A glutamate sits at the end of a short helix on our target, with a serine beside it and other acidic residues close by. The target is the regulatory protein TenI from Clostridia, or possibly one domain of it, and the binder is a helical minibinder of 76 residues.

Here is the target: MFKLICVTARDLCQEDFLQRIEKLACSRVDEIILREKDLDETAYRALADKVLPLCRRGGVPCTLHTYPRAAENLGLNRLHMPLPLLMEQPELRSEFDVLGTSVHSLEQARSAQELGVDYVTAGHIFPTDCKKGLPPRGPQWLREICRAFNGPVYAIGGIDEGNILSVRQAGASGACIMSGLMACEDVRAKVTALRASAGIDG

And here is the starting design: FNLALYLALTPEERARFRAMRRALRALQREGRASDEEVKQFYESFARSGGDLDRFAREFVAYLRREFGIDASRFLR

Computed backbone of the complex, before any changes:
């Protein structure tokens, strides 16, 4: 099933972040990845403590990012790691039921494969303000990643209603949406439109 | 940690390994186990050469000895 995944960025929210999370958790997103790059571990864990109950009430899995000890201390079995940090800590593969990483090249996809991760995110696919000055990789590159990695690939970067179908057609198992879900006025309508455009409500 | 040895396990064996690691994680959350116990856990696995039945027996014995915990559920 093609997954719709929210990747958080609280700085993009036009409302209280926890209110946004609650709306997302009550929407039809399939997963939330709590990715707040500016927070140290202490601040990140404090935020995760507030986010996790909201995700739990909505029945949406929440995956923590970067901080394995925070995830362990909160009793979680899902973790997403930056690839360089994961390469320094390969034992993490055996510590979490679901372990993912981010790749930005075929070489990194092959490294992730060798590390035995459960999934990768691959980006950035389309132009996005979050990656100003970097050329987007495009759907053909995404197809190459999907062929090289033996597992789910979730595309990220510049994905919206106008291009999400091309992500699915490239062979991705899902799409990660950051700004479109963090900053939109109507979460339910946005998620409905994304799902319809991806062809996953048929 | 011997990643190659872990990846050579069957999916069922990996699940058994993770279940034992999860039991150790619970002790860590309670403040009863430290990073040293985690290090010894992975070293014991490496010494087992991937023989998960041997590894499980050593782990179960360790939990009984050090914590008074009956973890015989991990034995076949």
């Amino acid at each position: 099933m093609f997954k719709l995944i929210c990747v958080t960025a609280r700085d993009l929210c036009q409302e209280d972040f926890l209110q946004r999370i609650e709306k997302l958790a009550c929407s039809r997103v399939d997963e939330i990845i709590l990715r707040e790059k500016d927070l140290d571990e202490t601040a990140y864990r404090a935020l995760a403590d507030k986010v996790l109950p909201l995700c739990r009430r909505g029945g949406v899995p929440c995956t923590l990012h970067t901080y394995p000890r925070a995830a362990e201390n909160l009793g979680l079995n899902r973790l997403h790691m930056p690839l360089p940090l994961l390469m320094e800590q390969p034992e993490l593969r055996s510590e979490f039921d679901v372990l993912g990483t981010s790749v930005h090249s075929l070489e990194q996809a092959r490294s992730a494969q060798e590390l035995g991760v459960d999934y990768v995110t691959a980006g950035h696919i389309f132009p996005t303000d979050c990656k100003k000055g970097l050329p987007p990789r495009g759907p053909q590159w995404l197809r190459e990643i999907c062929r090289a990695f033996n597992g789910p690939v979730y595309a990220i970067g510049g994905i919206d209603e106008g291009n999400i179908l091309s992500v699915r057609q490239a062979g991705a198992s899902g799409a990660c949406i950051m700004s479109g879900l963090m900053a939109c006025e109507d979460v339910r309508a946005k998620v409905t439109a994304l799902r319809a455009s991806a062809g996953i409500d048929g | 940690f011997n990643l190659a040895l872990y990846l050579a396990l069957t999916p069922e064996e990996r699940a058994r390994f993770r279940a034992m690691r999860r039991a150790l994680r619970a002790l860590q959350r309670e403040g009863r186990a430290s990073d040293e116990e985690v290090k010894q856990f992975y070293e014991s696995f490496a010494r087992s050469g991937g023989d998960l039945d041997r590894f499980a027996r050593e782990f179960v014995a360790y939990l009984r000895r050090e914590f008074g915990i009956d973890a015989s559920r991990f034995l076949r």

Every structure and outcome you will meet is a model's prediction, and none is an experimental measurement.

That glutamate is the target's E95, and at the start it meets the binder's R21 and Y42. On one side, binder R18 pairs with target D97, while R25 reaches target E72. Nearby, binder F1, L3, Y6 and L7 cover a patch that includes target P90, R93 and L115. Mutations are always in the binder, and each mutant is built from the running best.

## Mutant 1: R21→A

Binder R21, in the second helix, lies against target E95 and forms a salt bridge with it. R21→A yields a binder predicted to grip the target more firmly than the starting design, and it becomes the running best.

The alanine only grazes E95, but neighbouring R22 now touches target E72 and hydrogen-bonds to the backbone of L76 and E95. Binder R18 also loses its close approach to the like-charged target R93. Perhaps giving up one salt bridge lets a crowded row of arginines settle better.

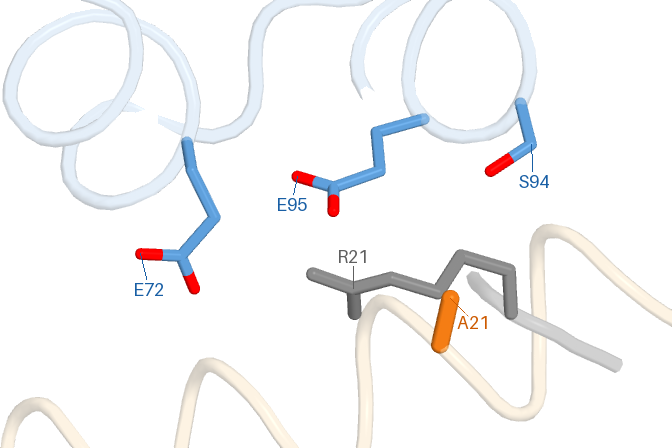
R21→A beside target E72, S94 and E95, with the old side chain gray, the new one orange and target residues blue. Here and below, any dashes link polar atoms that lie close in one sampled model; the text goes by what most predictions agree on, which may be fewer bonds.

## Mutant 2: R22→L

Next is R22→L, which replaces the arginine that has just made those contacts with target E72, L76 and E95. Checked in silico, it looks like an upgrade, so we carry it forward.

Leucine brushes E72 and E95 and loses the hydrogen bonds, while binder F1 and R18 slip off target S94. The contacts do not explain the gain, though a smaller, neutral side chain may be easier to accommodate here.

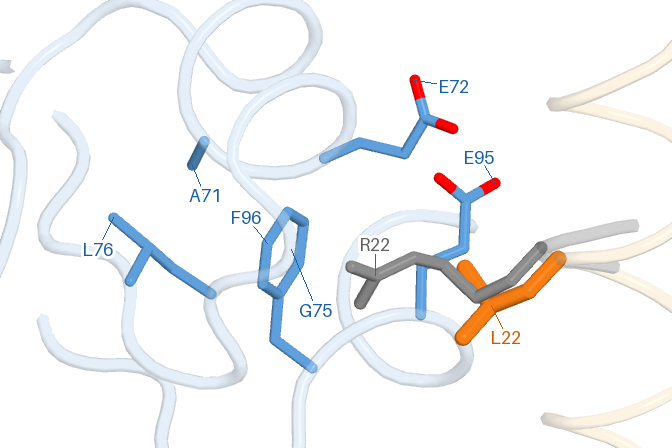
R22→L, with target E72, L76 and E95 among the residues drawn.

## Mutant 3: R18→K and S48→T

Binder R18 rests on target E95 and D97 and pairs with the latter, whereas S48, in the third helix, has no steady target contact. The modeled complex suggests that R18→K with S48→T tightens binding, and both mutations join the running best.

Lysine keeps the D97 salt bridge and lies against E95 and F96, while T48 makes no lasting contact. Either positive side chain can apparently serve D97, but we cannot say which mutation brings the gain.

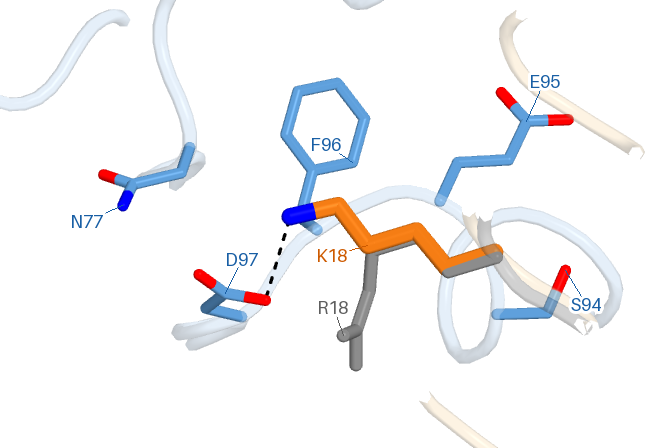
R18→K near target E95, F96 and D97.

## Mutant 4: I69→V

Consider I69→V, which shortens a binder loop residue that has no steady contact with the target. It is predicted to leave binding about where it was, so the running best stands. Valine stays off the target too, and the lost methyl group presumably matters little to the fold.

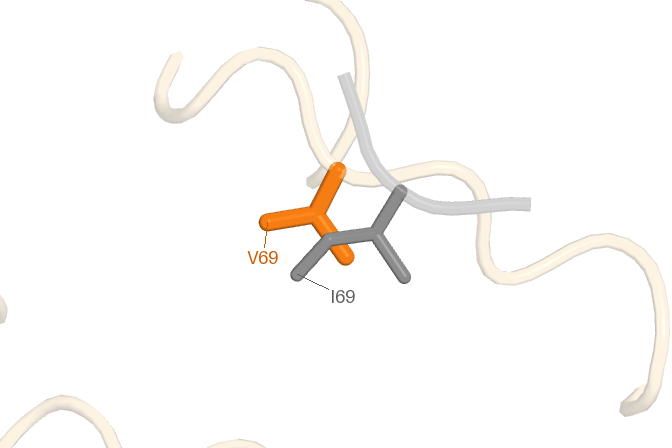
I69→V, with no target residue close enough to draw.

## Mutant 5: L3→R, L7→A and L52→I

In the binder's first helix, L3 leans on target R93 and L115, and L7 on R93. L52, in the fourth helix, does not engage the target. Together, L3→R, L7→A and L52→I hurt predicted binding badly, and we keep none of them.

The model can no longer place the binder with confidence. The leucines probably suit target L115 and the greasy stalk of R93, where an arginine brings like charge and an alanine covers less. L52→I could also disturb the fold, so the blame is unassigned.

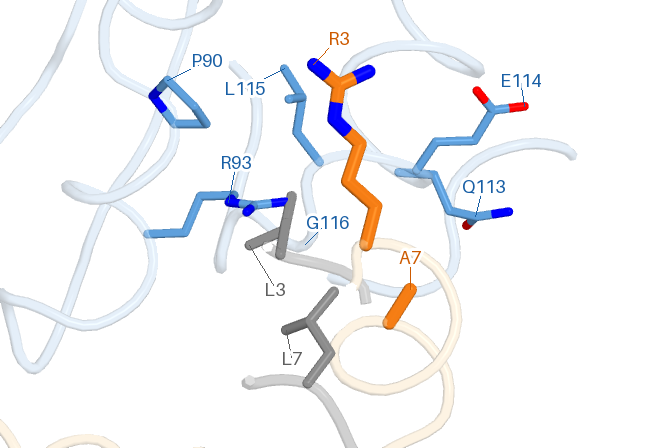
L3→R and L7→A near target P90, R93, L115 and G116.

## Mutant 6: R14→S and Y42→L

Binder R14 has no steady partner on the target. Y42, in the third helix, lies against target E91 and hydrogen-bonds to S94 and E95. R14→S with Y42→L yields a binder expected to grip far less firmly than the running best, and it is set aside.

No reliable pose emerges. Leucine cannot make tyrosine's hydrogen bonds, which makes it the natural suspect, although this mutant does not isolate it.

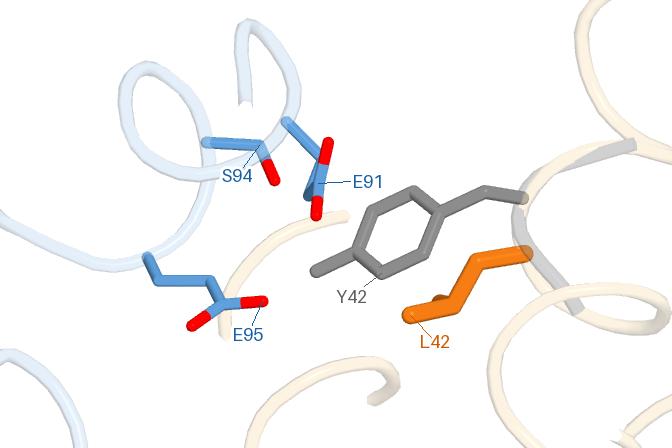
Y42→L, laid onto the earlier design's pose, beside target E91, S94 and E95.

## Mutant 7: S72→T

S72→T adds a methyl group to a binder loop residue with no regular target contact. In the prediction it looks like a wash, and we stay with serine. Threonine finds no partner either, as you might expect of a conservative change outside the interface.

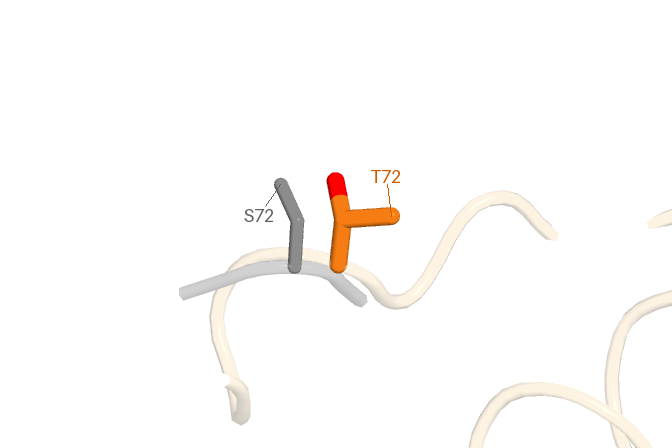
S72→T, with no target residue near enough to appear.

## Mutant 8: A4→R, K18→R and E66→R

Binder K18 touches target E95 and F96 and pairs with D97, while A4 and E66, in the first and fourth helices, have no steady target contacts. The modeled complex suggests that A4→R, K18→R and E66→R together tighten binding, and all three are carried forward.

The restored R18 keeps the salt bridge, spreads across target S94 through D97, and hydrogen-bonds to the backbone of E95. R4 and R66 make no lasting contacts, though their charge may suit this acidic site from a distance. The mutations share the credit, so arginine is not shown to beat lysine at position 18.

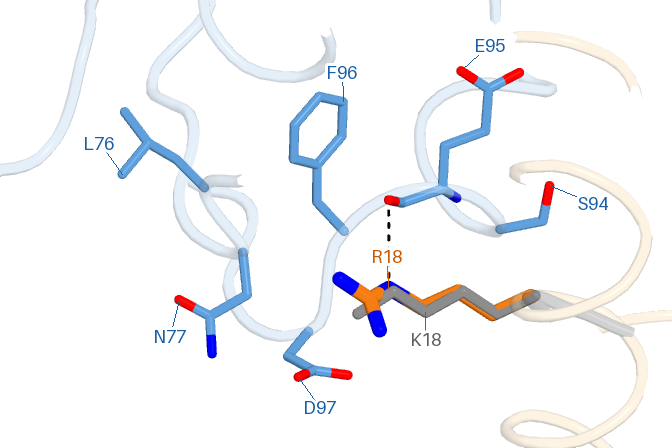
K18→R alongside target S94, E95, F96 and D97.

## Mutant 9: L22→R and Y42→R

Now consider L22→R with Y42→R. Binder L22 rests on target E95, and Y42 has its contact with E91 and its hydrogen bonds to S94 and E95. Predicted binding is much worse, so the pair is dropped.

R22 forms a salt bridge with target D97, and R42 forms one with E95 while still touching E91. But tyrosine's hydrogen bonds are gone, binder R25 loses its bridge to E91, L7 leaves R93, and R18 moves near that positive residue. The new charges seem to come at the expense of the existing fit.

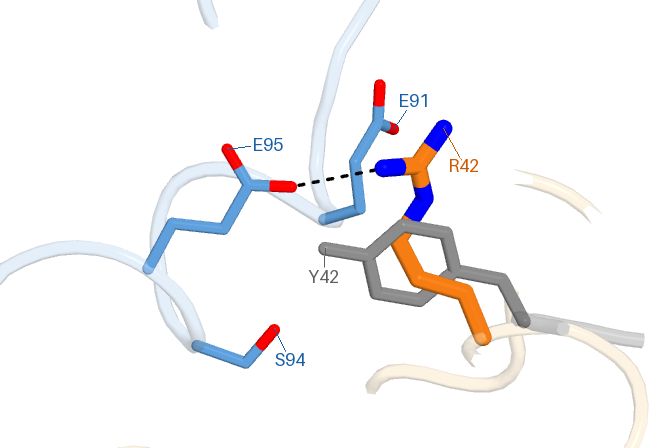
Y42→R beside target E91, S94 and E95.

## Mutant 10: Y42→K

Y42→K changes only the tyrosine that meets target E91, S94 and E95. It hurts computed binding severely, and the running best is unchanged.

Lysine pairs with E95 but gives up the E91 contact and the S94 hydrogen bond. Binder R25 again loses its E91 bridge, and R29 comes off target N73. This time the loss belongs to position 42 alone. A rigid ring tipped with a hydroxyl probably fits this spot in a way that a flexible charge cannot.

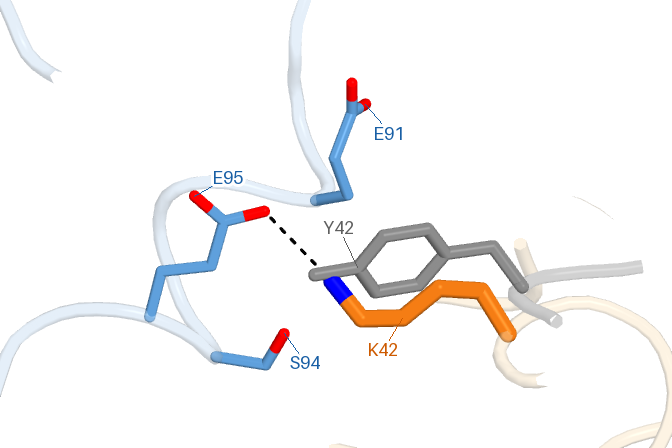
Y42→K facing target E91, S94 and E95.

## Mutant 11: L3→V, R29→N and Y42→T

Binder L3 spans target R93 and L115, R29 pairs with E72 and touches N73, and Y42 meets E91, S94 and E95. Combining L3→V, R29→N and Y42→T yields a binder predicted to hold the target far more weakly, and we leave it behind.

Valine retains only L115, asparagine hydrogen-bonds to N73 but loses the salt bridge, and threonine retains only E91. Binder L7 also loses target R93 and G116. Each shorter side chain plausibly falls short of a partner, though we cannot divide the loss among them.

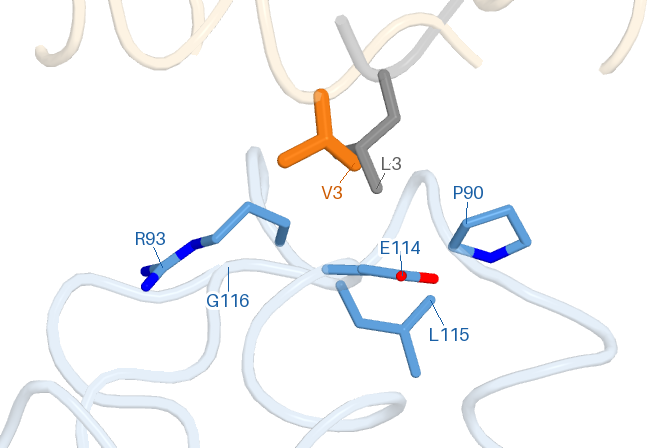
L3→V near target P90, R93 and L115.

## Mutant 12: R18→A

R18→A trims the binder arginine that lies along target S94 through D97, bonding to the E95 backbone and pairing with D97. Checked computationally, it looks like a major downgrade, so R18 stays.

The binder's placement becomes uncertain. Both arginine and lysine have served in improved designs, which suggests that this position needs length and a positive charge to reach D97.

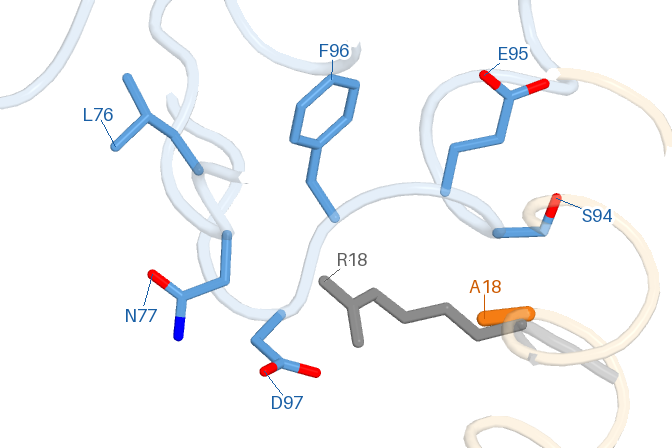
R18→A, laid onto the earlier design's pose, near target S94, E95, F96 and D97.

## Mutant 13: F1→N and R25→H

Binder F1 covers target P90 and E91. R25 lies against target R69, E72 and E95 and bridges to both E91 and E95, despite R69's like charge. The model suggests that F1→N with R25→H greatly loosens binding, and neither is kept.

Again there is no trustworthy pose. Asparagine lacks a ring to lay on proline, and histidine is shorter than arginine and mostly neutral. Either loss could be responsible.

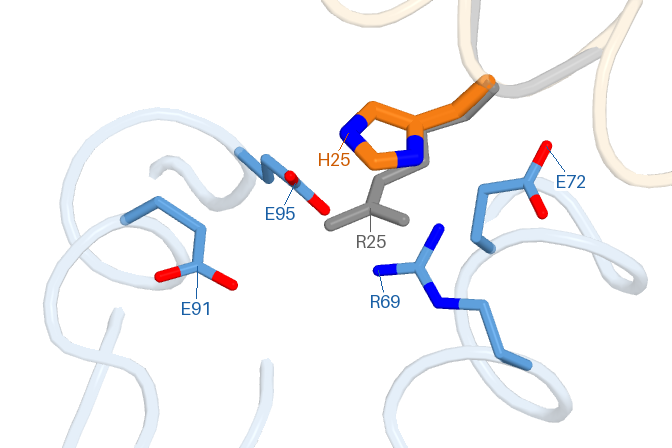
R25→H, laid onto the earlier design's pose, among target R69, E72, E91 and E95.

## Mutant 14: R29→F

Consider R29→F, in the binder's second helix, where the arginine pairs with target E72 and touches N73. It is expected to worsen binding sharply, so we retain R29.

Phenylalanine still touches N73 but has no charge to offer E72, and binder R25 loses its bridge to E91. Bulk alone apparently cannot replace the ion pair.

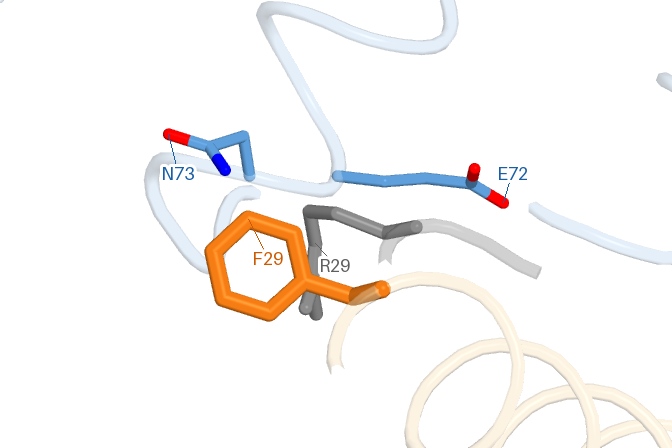
R29→F next to target E72 and N73.

## Mutant 15: A21→R

A21→R restores the original arginine where the binder's alanine just skims target E95. It hurts predicted binding greatly, and the alanine stays.

R21 regains its E95 salt bridge but sits close to the positive target R69. Meanwhile binder R25 loses its bridge to E91 and no longer lies against R69 or E95. The two arginines probably compete for room, which agrees with our first mutant.

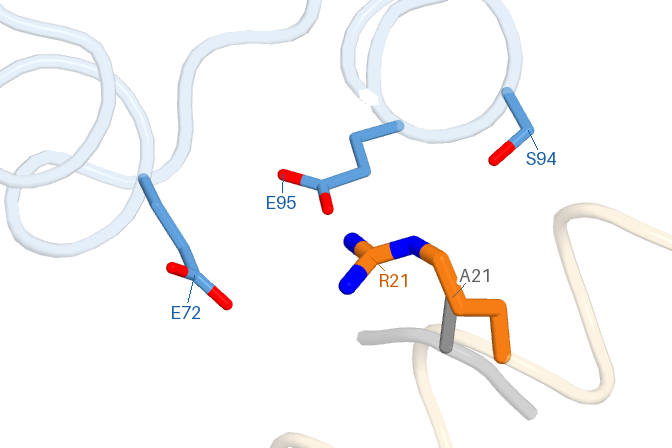
A21→R near target E72, S94 and E95.

## Mutant 16: Y6→I and R29→I

Binder Y6, in the first helix, rests on target R93 and S94, while R29 meets E72 and N73. Y6→I with R29→I yields a binder modeled to grip far less firmly than the running best, and it is not kept.

The binder takes a different pose, with I6 against target M87 and E88, and I29 against D40. Losing both the ring and the charge may leave too little to hold the original arrangement, but their effects cannot be separated.

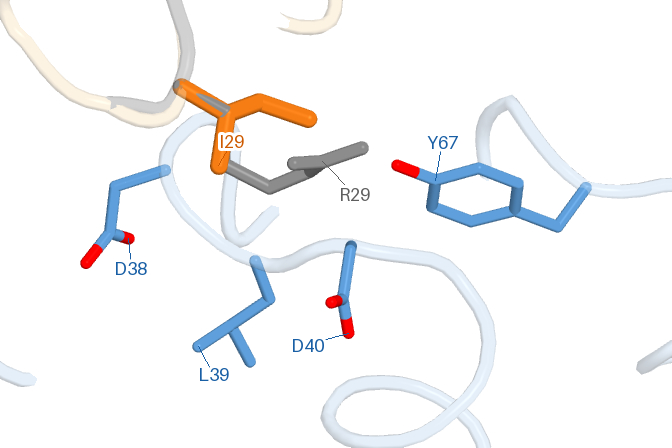
R29→I, with the old binder laid onto the new pose, near target D38, L39, D40 and Y67.

## What the target wants

The overall best is mutant 8, which carries A4→R, R21→A, R22→L, S48→T and E66→R, with position 18 back at arginine. It is predicted to bind far better than the start, with a confidently modeled interface.

Here is its sequence: FNLRLYLALTPEERARFRAMALALRALQREGRASDEEVKQFYESFARTGGDLDRFAREFVAYLRRRFGIDASRFLR

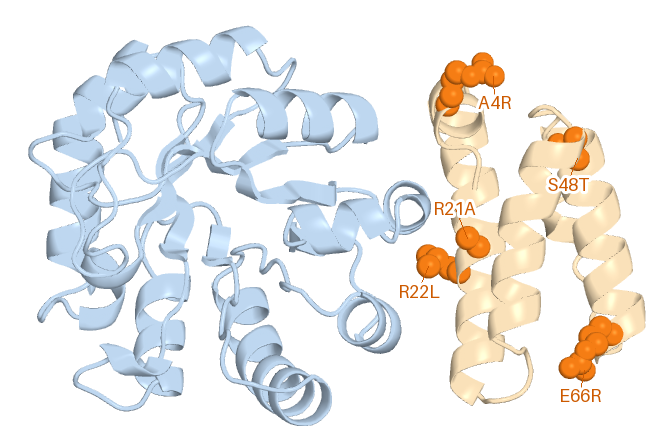
The whole final complex, with the target pale blue, the binder pale orange and the side chains that differ from the start as orange spheres.

The predictions favor well-placed positive charges along the binder's second helix: arginine or lysine at 18 for target D97, arginine at 25 for E91 and E95, and arginine at 29 for E72. Between them, they favor a small residue at 21 and a neutral one such as leucine at 22. At 42 they favor tyrosine, whose ring meets target E91 and which hydrogen-bonds to S94 and E95.

They also favor keeping the aromatic and hydrophobic side chains of binder F1, L3, Y6 and L7 over target P90, R93 and L115. That advice, like the case for R25, rests on contacts and combined mutations, whereas positions 18, 21, 22, 29 and 42 each have a single mutant behind them.

What the predictions warn against is shortening or neutralizing the side chains that reach the target's acids, and adding a positive charge wherever an acid is in range. At binder positions 21 and 42, a new salt bridge to target E95 comes with the loss of neighbouring contacts and much weaker predicted binding.